Interviewer: The starting design is a 94-residue minibinder against a Thermococcus RecA-superfamily ATPase implicated in signal transduction.

The target sequence, possibly one domain of the protein: MTSDELDEILSLLKPGETVLVEYTQDSPSELLLWLLVGWAKANDRAILIDDVLDTFPEVLARLEVLGFDVSGFEELPVVKIGGSRNVGNVIGTIDVDRHSIDFRYYERIYSKATDGVMVNPVLGFHKLFLVLTDRELLRLIRNVAGFVGKKDRIALYLVNSDVIASKPGGFGALFREIATTVLALYPTERGYVLGVVKTSRRELLGKEVVIL

The starting design: GEDEDETEEERDARLFKEALKYARKLPEAIAIMQEENPEKDFQEITFDDVKGKSKELRKAFYIYKKLLHLMNKFLGEPDEDPDFDLDAYEKEVN

Predicted structure:
């Protein structure tokens, strides 16, 4: 399995994209991260990981069980958003608290992660749907809406859609509507497919790639 | 009509449903604002940047400000710029 399969979609993403990558319980989200990081490295793209509630160490543990060598991930810059397990090159830590996540501090941390357009996987955002109150979650989504279009990154929110769907009140729909691109990872008889579900870019319409 | 006959739960549901309507338009509105102001992040674009410009750009700016206003109203929080008259702007662009 190589990163070349993702190039058809990822190479068309532009700075400022807010990409929602939805996977289900039956989909191998850890392989998606592996391929995404491989693609970014192969294309000389800087990478910044947002690790929400220790999701990055969880994904790395699953990759190790599958026999992947994750040593190259330990040097990646990481912004921690909650949690207590430090994996990777942690450049900043943000508490999840009752007043919402401090986005001014997030911006300062993010600016330290250097130059060019960052490929920015956000891991575990769906867990915030479970731990935040409705008002805290709406404040979070309002703040995410304020980052849509920032040209210093391509943000890719890798989320478990089953978890998001379990939250009543339409917060998942709101989050989905502010994304510029929505991709879905789903199983088929012949492997897993990453397909474009929503896009504001005509060149992405109808694209899909087979993973595995 | 949000004052007398509406419960707090009904008001919240109405505001959220309206916010969802504008959220659907946000990615296209951002693209328009970014195209017309390529040197700025879209959050830095102000009324002065859109004033006197195309109807398309002025309407995109309205969509963004309206969405934030609806979220702020749902949360019981003030808008960031208290001097900006969103209602007057809405009448102007619509």
């Amino acid at each position: 399995m190589t990163s070349d399969e993702l190039d058809e979609i990822l190479s068309l993403l532009k700075p400022g994209e807010t990409v929602l990558v939805e996977y289900t319980q039956d989909s191998p989200s850890e392989l998606l991260l592996w391929l995404l990081v491989g693609w970014a490295k192969a294309n000389d793209r800087a990478i910044l990981i947002d690790d929400v509630l220790d999701t990055f160490p969880e994904v790395l543990a699953r990759l190790e069980v599958l026999g992947f060598d994750v040593s190259g991930f330990e040097e990646l810059p990481v912004v921690k958003i909650g949690g207590s397990r430090n994996v990777g090159n942690v450049i900043g830590t943000i508490d999840v608290d009752r007043h919402s996540i401090d986005f001014r501090y997030y911006e300062r941390i993010y600016s330290k992660a250097t130059d060019g357009v960052m490929v920015n996987p956000v891991l575990g955002f769906h867990k915030l749907f479970l731990v935040l109150t409705d008002r805290e979650l709406l404040r979070l989504i309002r703040n995410v809406a304020g980052f849509v279009g920032k040209k210093d990154r391509i943000a890719l929110y890798l989320v478990n859609s089953d978890v998001i769907a379990s939250k009543p009140g339409g917060f998942g729909a709101l989050f989905r509507e502010i994304a510029t691109t929505v991709l879905a990872l789903y199983p088929t008889e012949r492997g897993y497919v990453l397909g474009v579900v929503k896009t504001s870019r005509r060149e992405l319409l109808g694209k899909e790639v087979v993973i595995l | 009509g949000e004052d007398e006959d509406e419960t707090e739960e009904e008001r919240d549901a109405r505001l959220f449903k309206e916010a969802l309507k504008y959220a659907r338009k946000l990615p296209e509105a951002i693209a328009i604002m970014q195209e017309e102001n390529p040197e700025k992040d879209f959050q830095e674009i102000t009324f002065d940047d859109v004033k006197g410009k195309s109807k398309e750009l002025r309407k995109a700016f309205y969509i963004y400000k309206k969405l934030l206003h609806l979220m702020n109203k749902f949360l019981g929080e003030p808008d960031e710029d208290p001097d900006f008259d969103l209602d007057a702007y809405e009448k102007e662009v619509n």

How does it sit?

Designer: Its first helix lays Phe16, Leu20 and Leu26 along the target's Gly169 to Ile178 stretch, while its Arg24 pairs with target Glu177. From the second helix, Met71, Phe74 and Leu75 meet the target helix running through Arg135 and Arg142. A binder loop carrying Asp41, Phe42 and Gln43 lies beside target Gly146 to Lys150. Every structure and outcome here is computed, and none comes from measurement.

Interviewer: What does serine in place of the binder's Gln43 do?

Designer: Predicted binding is about the same, so glutamine stays. It hydrogen-bonds to the backbone of target Gly146 and rests against Lys150. The shorter serine hydrogen-bonds to Lys150 instead, perhaps an even trade.

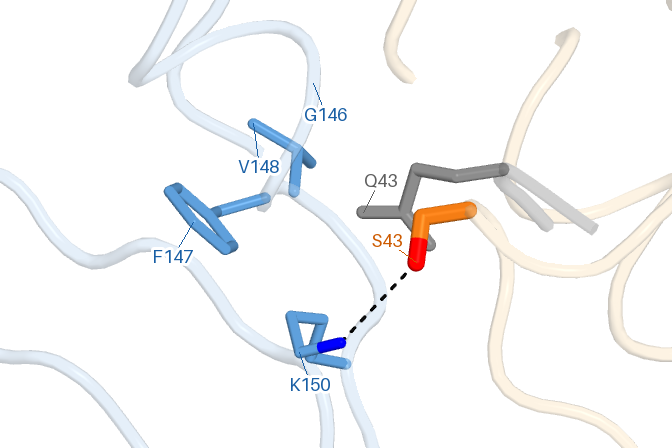
Serine (orange) in place of binder Gln43 (gray), with target Gly146, Phe147, Val148 and Lys150 (blue). In every panel, a dashed line is a polar contact in that particular model; the text counts only contacts that most of the models share.

Interviewer: And tyrosine in place of Phe74, in the second helix?

Designer: That outperforms the start in silico and is carried forward. Either ring lies against target Leu138, and the backbone hydrogen bond to target Arg135 persists. A hydroxyl may suit this partly polar setting, but the unchanged contacts don't explain the gain.

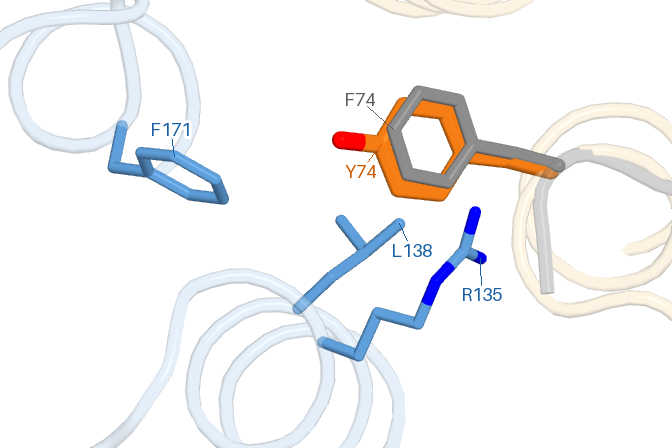
Tyrosine in place of Phe74, with target Arg135, Leu138 and Phe171.

Interviewer: What about tyrosine in place of Ala23, in the first helix?

Designer: The variant is far less likely to bind, by the model, and is dropped. Alanine just grazes target Leu174, Glu177 and Ile178, and with tyrosine no reliable arrangement emerges. The gap probably fits a methyl group but not a ring.

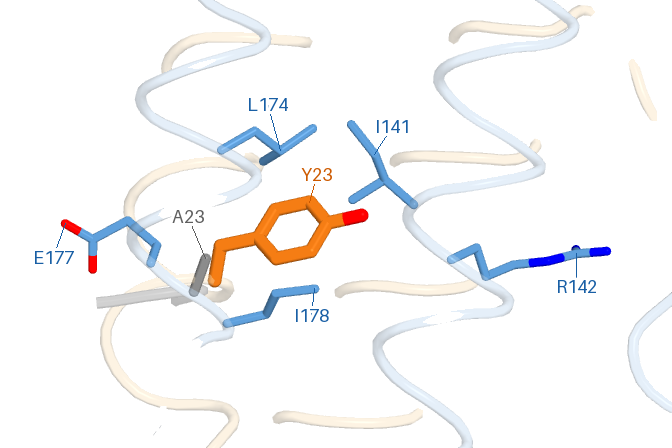
Tyrosine in place of Ala23, with target Leu174, Glu177 and Ile178.

Interviewer: How does tyrosine in place of Gln43 fare?

Designer: It underperforms the best design so far in silico, so glutamine remains. Hydrogen bonds to the target backbone at Gly146 and Val148 give way to contact with target Phe103 and Glu107, including a hydrogen bond to the latter. Binder Asp41 ends up near that like-charged glutamate, and binder Pro27, Pro38 and Phe42 lose contacts. The ring may pull the loop out of position.

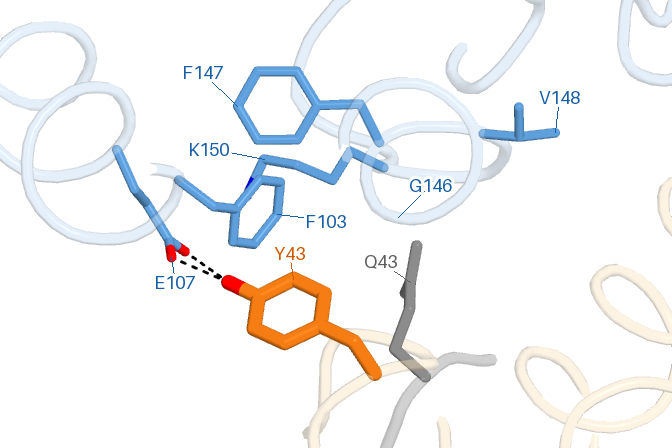
Tyrosine in place of Gln43, with target Phe103, Glu107, Gly146 and Lys150.

Interviewer: The next step puts serine in place of Met71.

Designer: This is predicted to impair binding severely and isn't kept. Methionine reaches from the second helix to target Arg142 and Leu174, whereas the serine variant can't be placed with confidence. Serine is presumably too short and polar to fill that space.

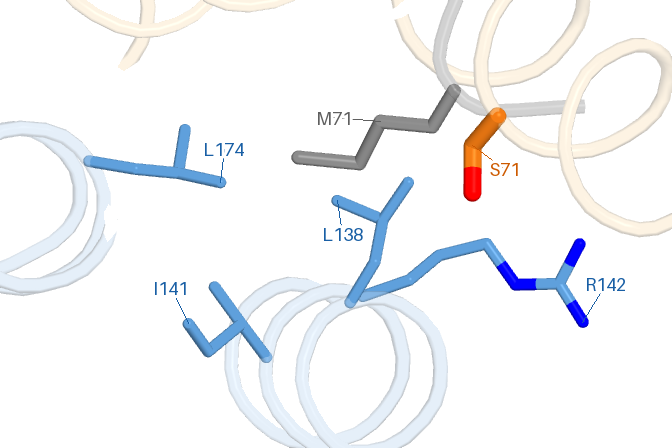
Serine in place of Met71, with target Leu138, Ile141, Arg142 and Leu174.

Interviewer: And tyrosine in place of Phe16, in the first helix?

Designer: By the model, binding becomes far less likely, so phenylalanine stays. Its ring nestles against target Gly170, Phe171 and Leu174, while tyrosine yields no dependable complex. I infer that this nonpolar site lacks room or a partner for the hydroxyl.

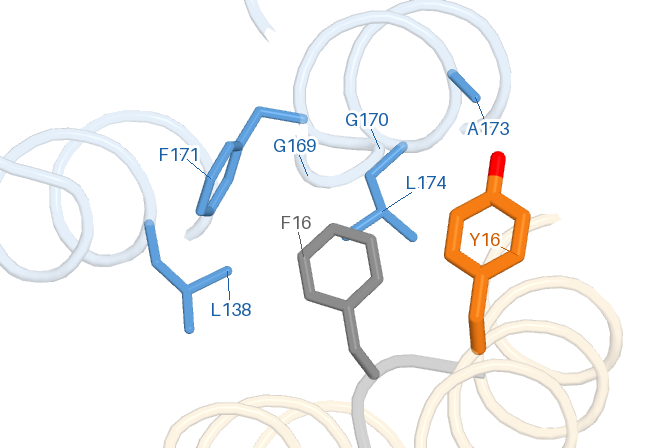
Tyrosine in place of Phe16, with target Gly170, Phe171 and Leu174.

Interviewer: What comes of isoleucine in place of Val93, in the third helix?

Designer: It performs about equally in silico and is left out. Neither side chain holds a contact with the target. Elsewhere, binder Gln34 hydrogen-bonds to target Lys151 and binder Tyr74 meets target Arg135, without evident benefit.

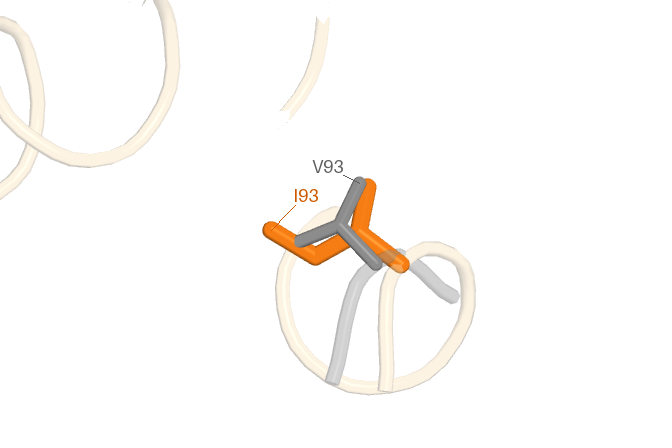
Isoleucine in place of Val93, with no target residue near enough to show.

Interviewer: Aspartate in place of Gly76, in the loop after the second helix?

Designer: The substitution is predicted to improve binding and joins the best design so far. Glycine has no lasting contact, and aspartate only brushes target Arg135. A negative charge near that arginine-rich helix may help, or the loop may stiffen, but so light a contact settles neither.

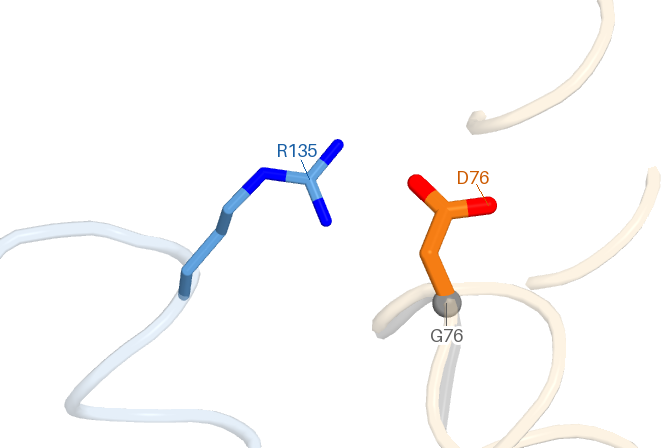
Aspartate in place of Gly76, with target Arg135.

Interviewer: What happens with methionine in place of Phe16?

Designer: It outperforms the best design so far by a wide margin in silico and is adopted. Methionine touches the same target residues, Gly170, Phe171 and Leu174, while binder Phe42 loses target Gly149. A flexible nonpolar chain might settle in more comfortably, though the contacts don't account for so large a gain.

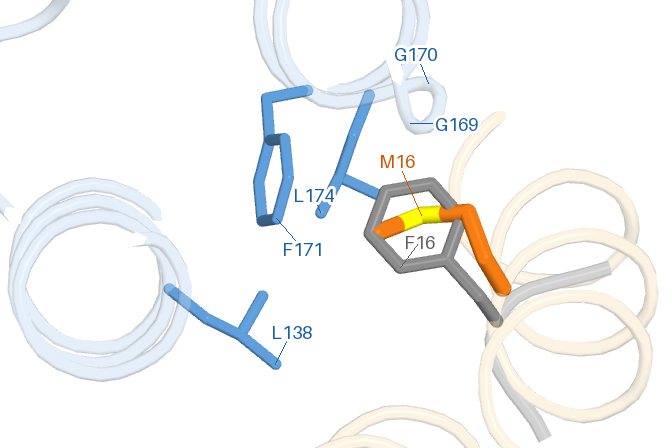
Methionine in place of Phe16, with target Gly170, Phe171 and Leu174.

Interviewer: On this background, what does serine in place of Gln43 do?

Designer: Again predicted binding hardly moves, and glutamine is retained. Both residues now only skim target Gly146 and Lys150, so there may be little to lose. Binder Arg11 also comes near the like-charged target Arg135, at no apparent cost.

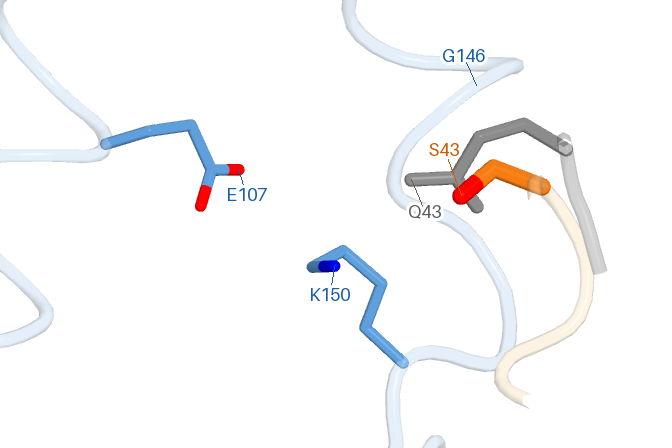
Serine in place of Gln43, with target Glu107, Gly146 and Lys150.

Interviewer: And next door, valine in place of Phe42?

Designer: The design is about as likely to bind, by the model, so this step leaves phenylalanine in place. The ring rests on target Gly146 and Val148, whereas valine scarcely reaches Val148. A new hydrogen bond from binder Gln34 to the backbone of target Gly149 may compensate.

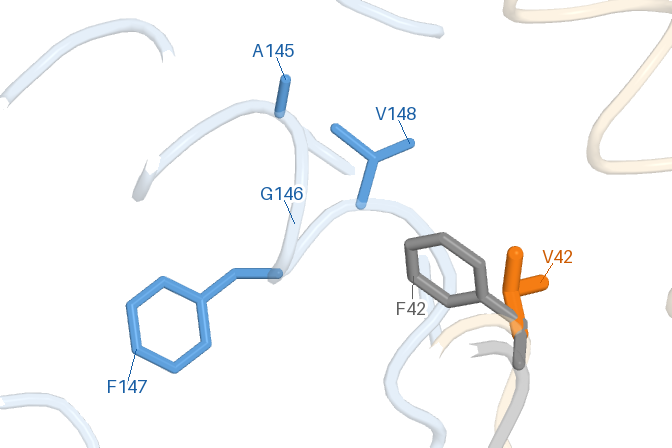
Valine in place of Phe42, with target Ala145 through Val148.

Interviewer: What about tyrosine in place of Met16, glutamate in place of Arg24 and leucine in place of Gln43, together?

Designer: They underperform badly in silico, and none is kept. No trustworthy placement emerges. Tyrosine may disturb methionine's nonpolar site, glutamate would face target Glu177 with a like charge where arginine makes a salt bridge, and leucine removes a polar group near target Lys150. The blame can't be apportioned, although tyrosine at 16 also fares poorly alone.

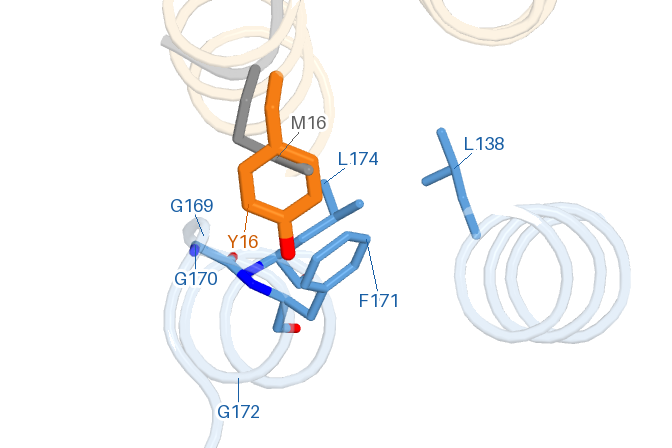
Tyrosine in place of Met16, overlaid on the earlier design's pose, with target Gly170, Phe171 and Leu174.

Interviewer: How about isoleucine in place of Phe42?

Designer: It comes out level in silico and isn't taken up. The ring's packing gives way to glancing contact with target Val148 and Gly149, while binder Gln34 gains target Lys151 and the Gly149 backbone. As with valine, an aromatic ring seems dispensable here.

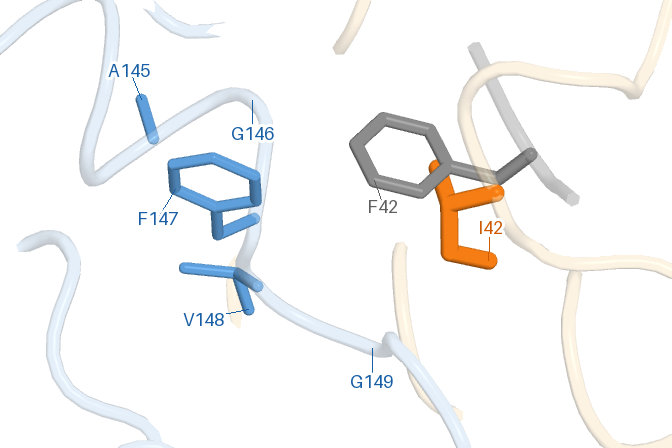
Isoleucine in place of Phe42, with target Ala145 through Gly149.

Interviewer: And methionine in place of Lys53, in a binder loop?

Designer: No real change in binding is predicted, so lysine stays. Neither residue steadily engages the target. Binder Leu26, Ile30 and Gln34 pick up contacts while Asp41 loses its salt bridge to target Lys150, and these shifts may cancel.

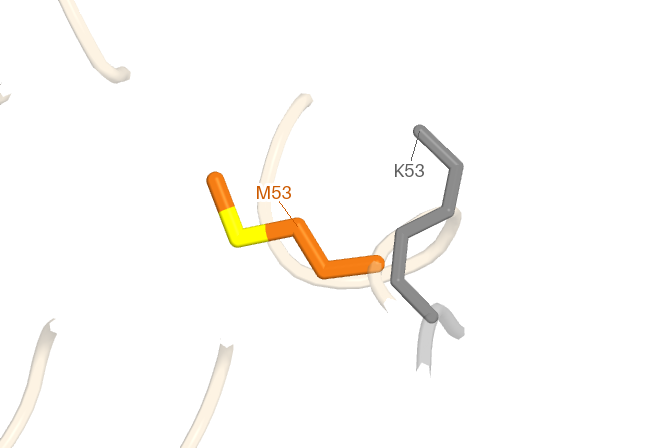
Methionine in place of Lys53, with the old binder overlaid on the new pose and no target residue near enough to show.

Interviewer: Another step combines phenylalanine in place of Met16, valine in place of Phe42 and arginine in place of Tyr64.

Designer: That design is more likely to bind, by the model, and all three are carried forward. Arg64, in the second helix, hydrogen-bonds to the backbone of target Gly146, which tyrosine only grazes. Phe16 adds target Leu138 to methionine's partners, and Val42 lightly touches target Val148 and Gly149. Binder Leu26, Gln34 and Lys40 gain contacts along that target loop, while binder Met71 loses target Leu174.

Arginine suits an exposed backbone carbonyl, making it a tempting explanation, since earlier valine is neutral and phenylalanine trails methionine. But no variant isolates it, so the credit belongs to the combination.

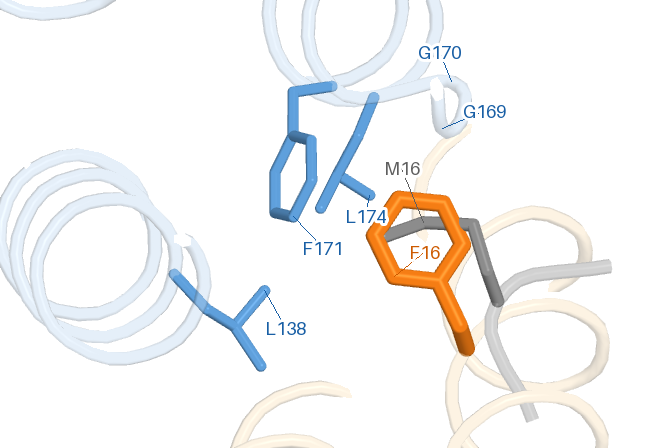
Phenylalanine in place of Met16, with target Leu138, Gly170, Phe171 and Leu174.

Interviewer: What does glutamate in place of Pro38 do?

Designer: Predicted binding holds steady, and proline remains. Either loop residue hydrogen-bonds to target Lys151 through its own backbone, which probably explains why the side chain matters little.

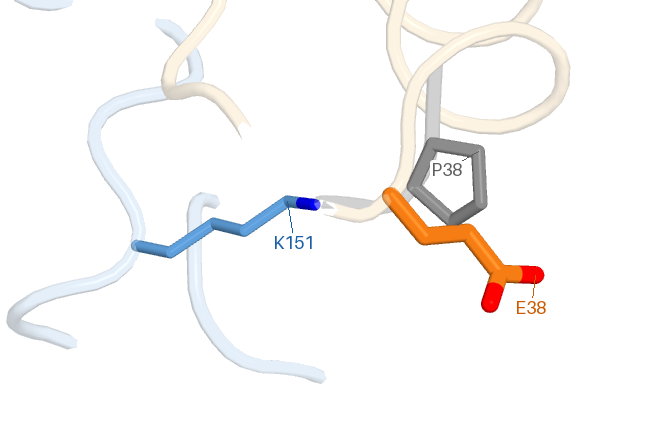
Glutamate in place of Pro38, with target Lys151.

Interviewer: Which design is best overall?

Designer: The one with Val42, Arg64, Tyr74 and Asp76, and phenylalanine back at 16. It far outperforms the start in silico, and its interface is predicted with confidence.

Its sequence: GEDEDETEEERDARLFKEALKYARKLPEAIAIMQEENPEKDVQEITFDDVKGKSKELRKAFYIRKKLLHLMNKYLDEPDEDPDFDLDAYEKEVN

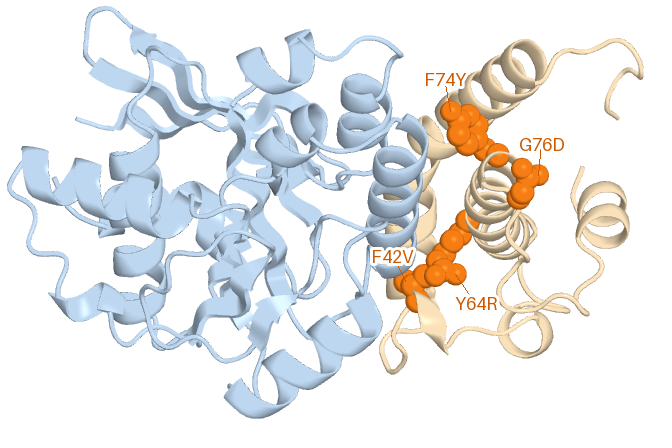
The whole final complex, with the target pale blue, the binder pale orange and side chains that differ from the start as orange spheres.

Interviewer: So what does this target want from a binder?

Designer: The predictions favor a nonpolar center, with binder Phe16, Leu20, Met71 and Leu75 covering the target helices around Leu138 and Leu174. Position 16 takes methionine or phenylalanine, the preference perhaps depending on other substitutions. Position 71 appears to need nonpolar reach, 23 does better small, and 74 prefers tyrosine to phenylalanine.

Around that center, they favor complementary charges. Binder Glu8, Asp12 and Glu77 pair with the target's arginines, with Asp76 nearby, while binder Arg24 pairs with target Glu177 and binder Asp41 with target Lys150. Polar side chains at binder positions 34, 43 and 64 meet the target backbone from Gly146 to Gly149, though serine also serves at 43. The substitutions tried singly at 38, 42, 53 and 93 matter little. The predictions argue against tyrosine at 16, 23 or 43, and against shrinking Met71 to serine.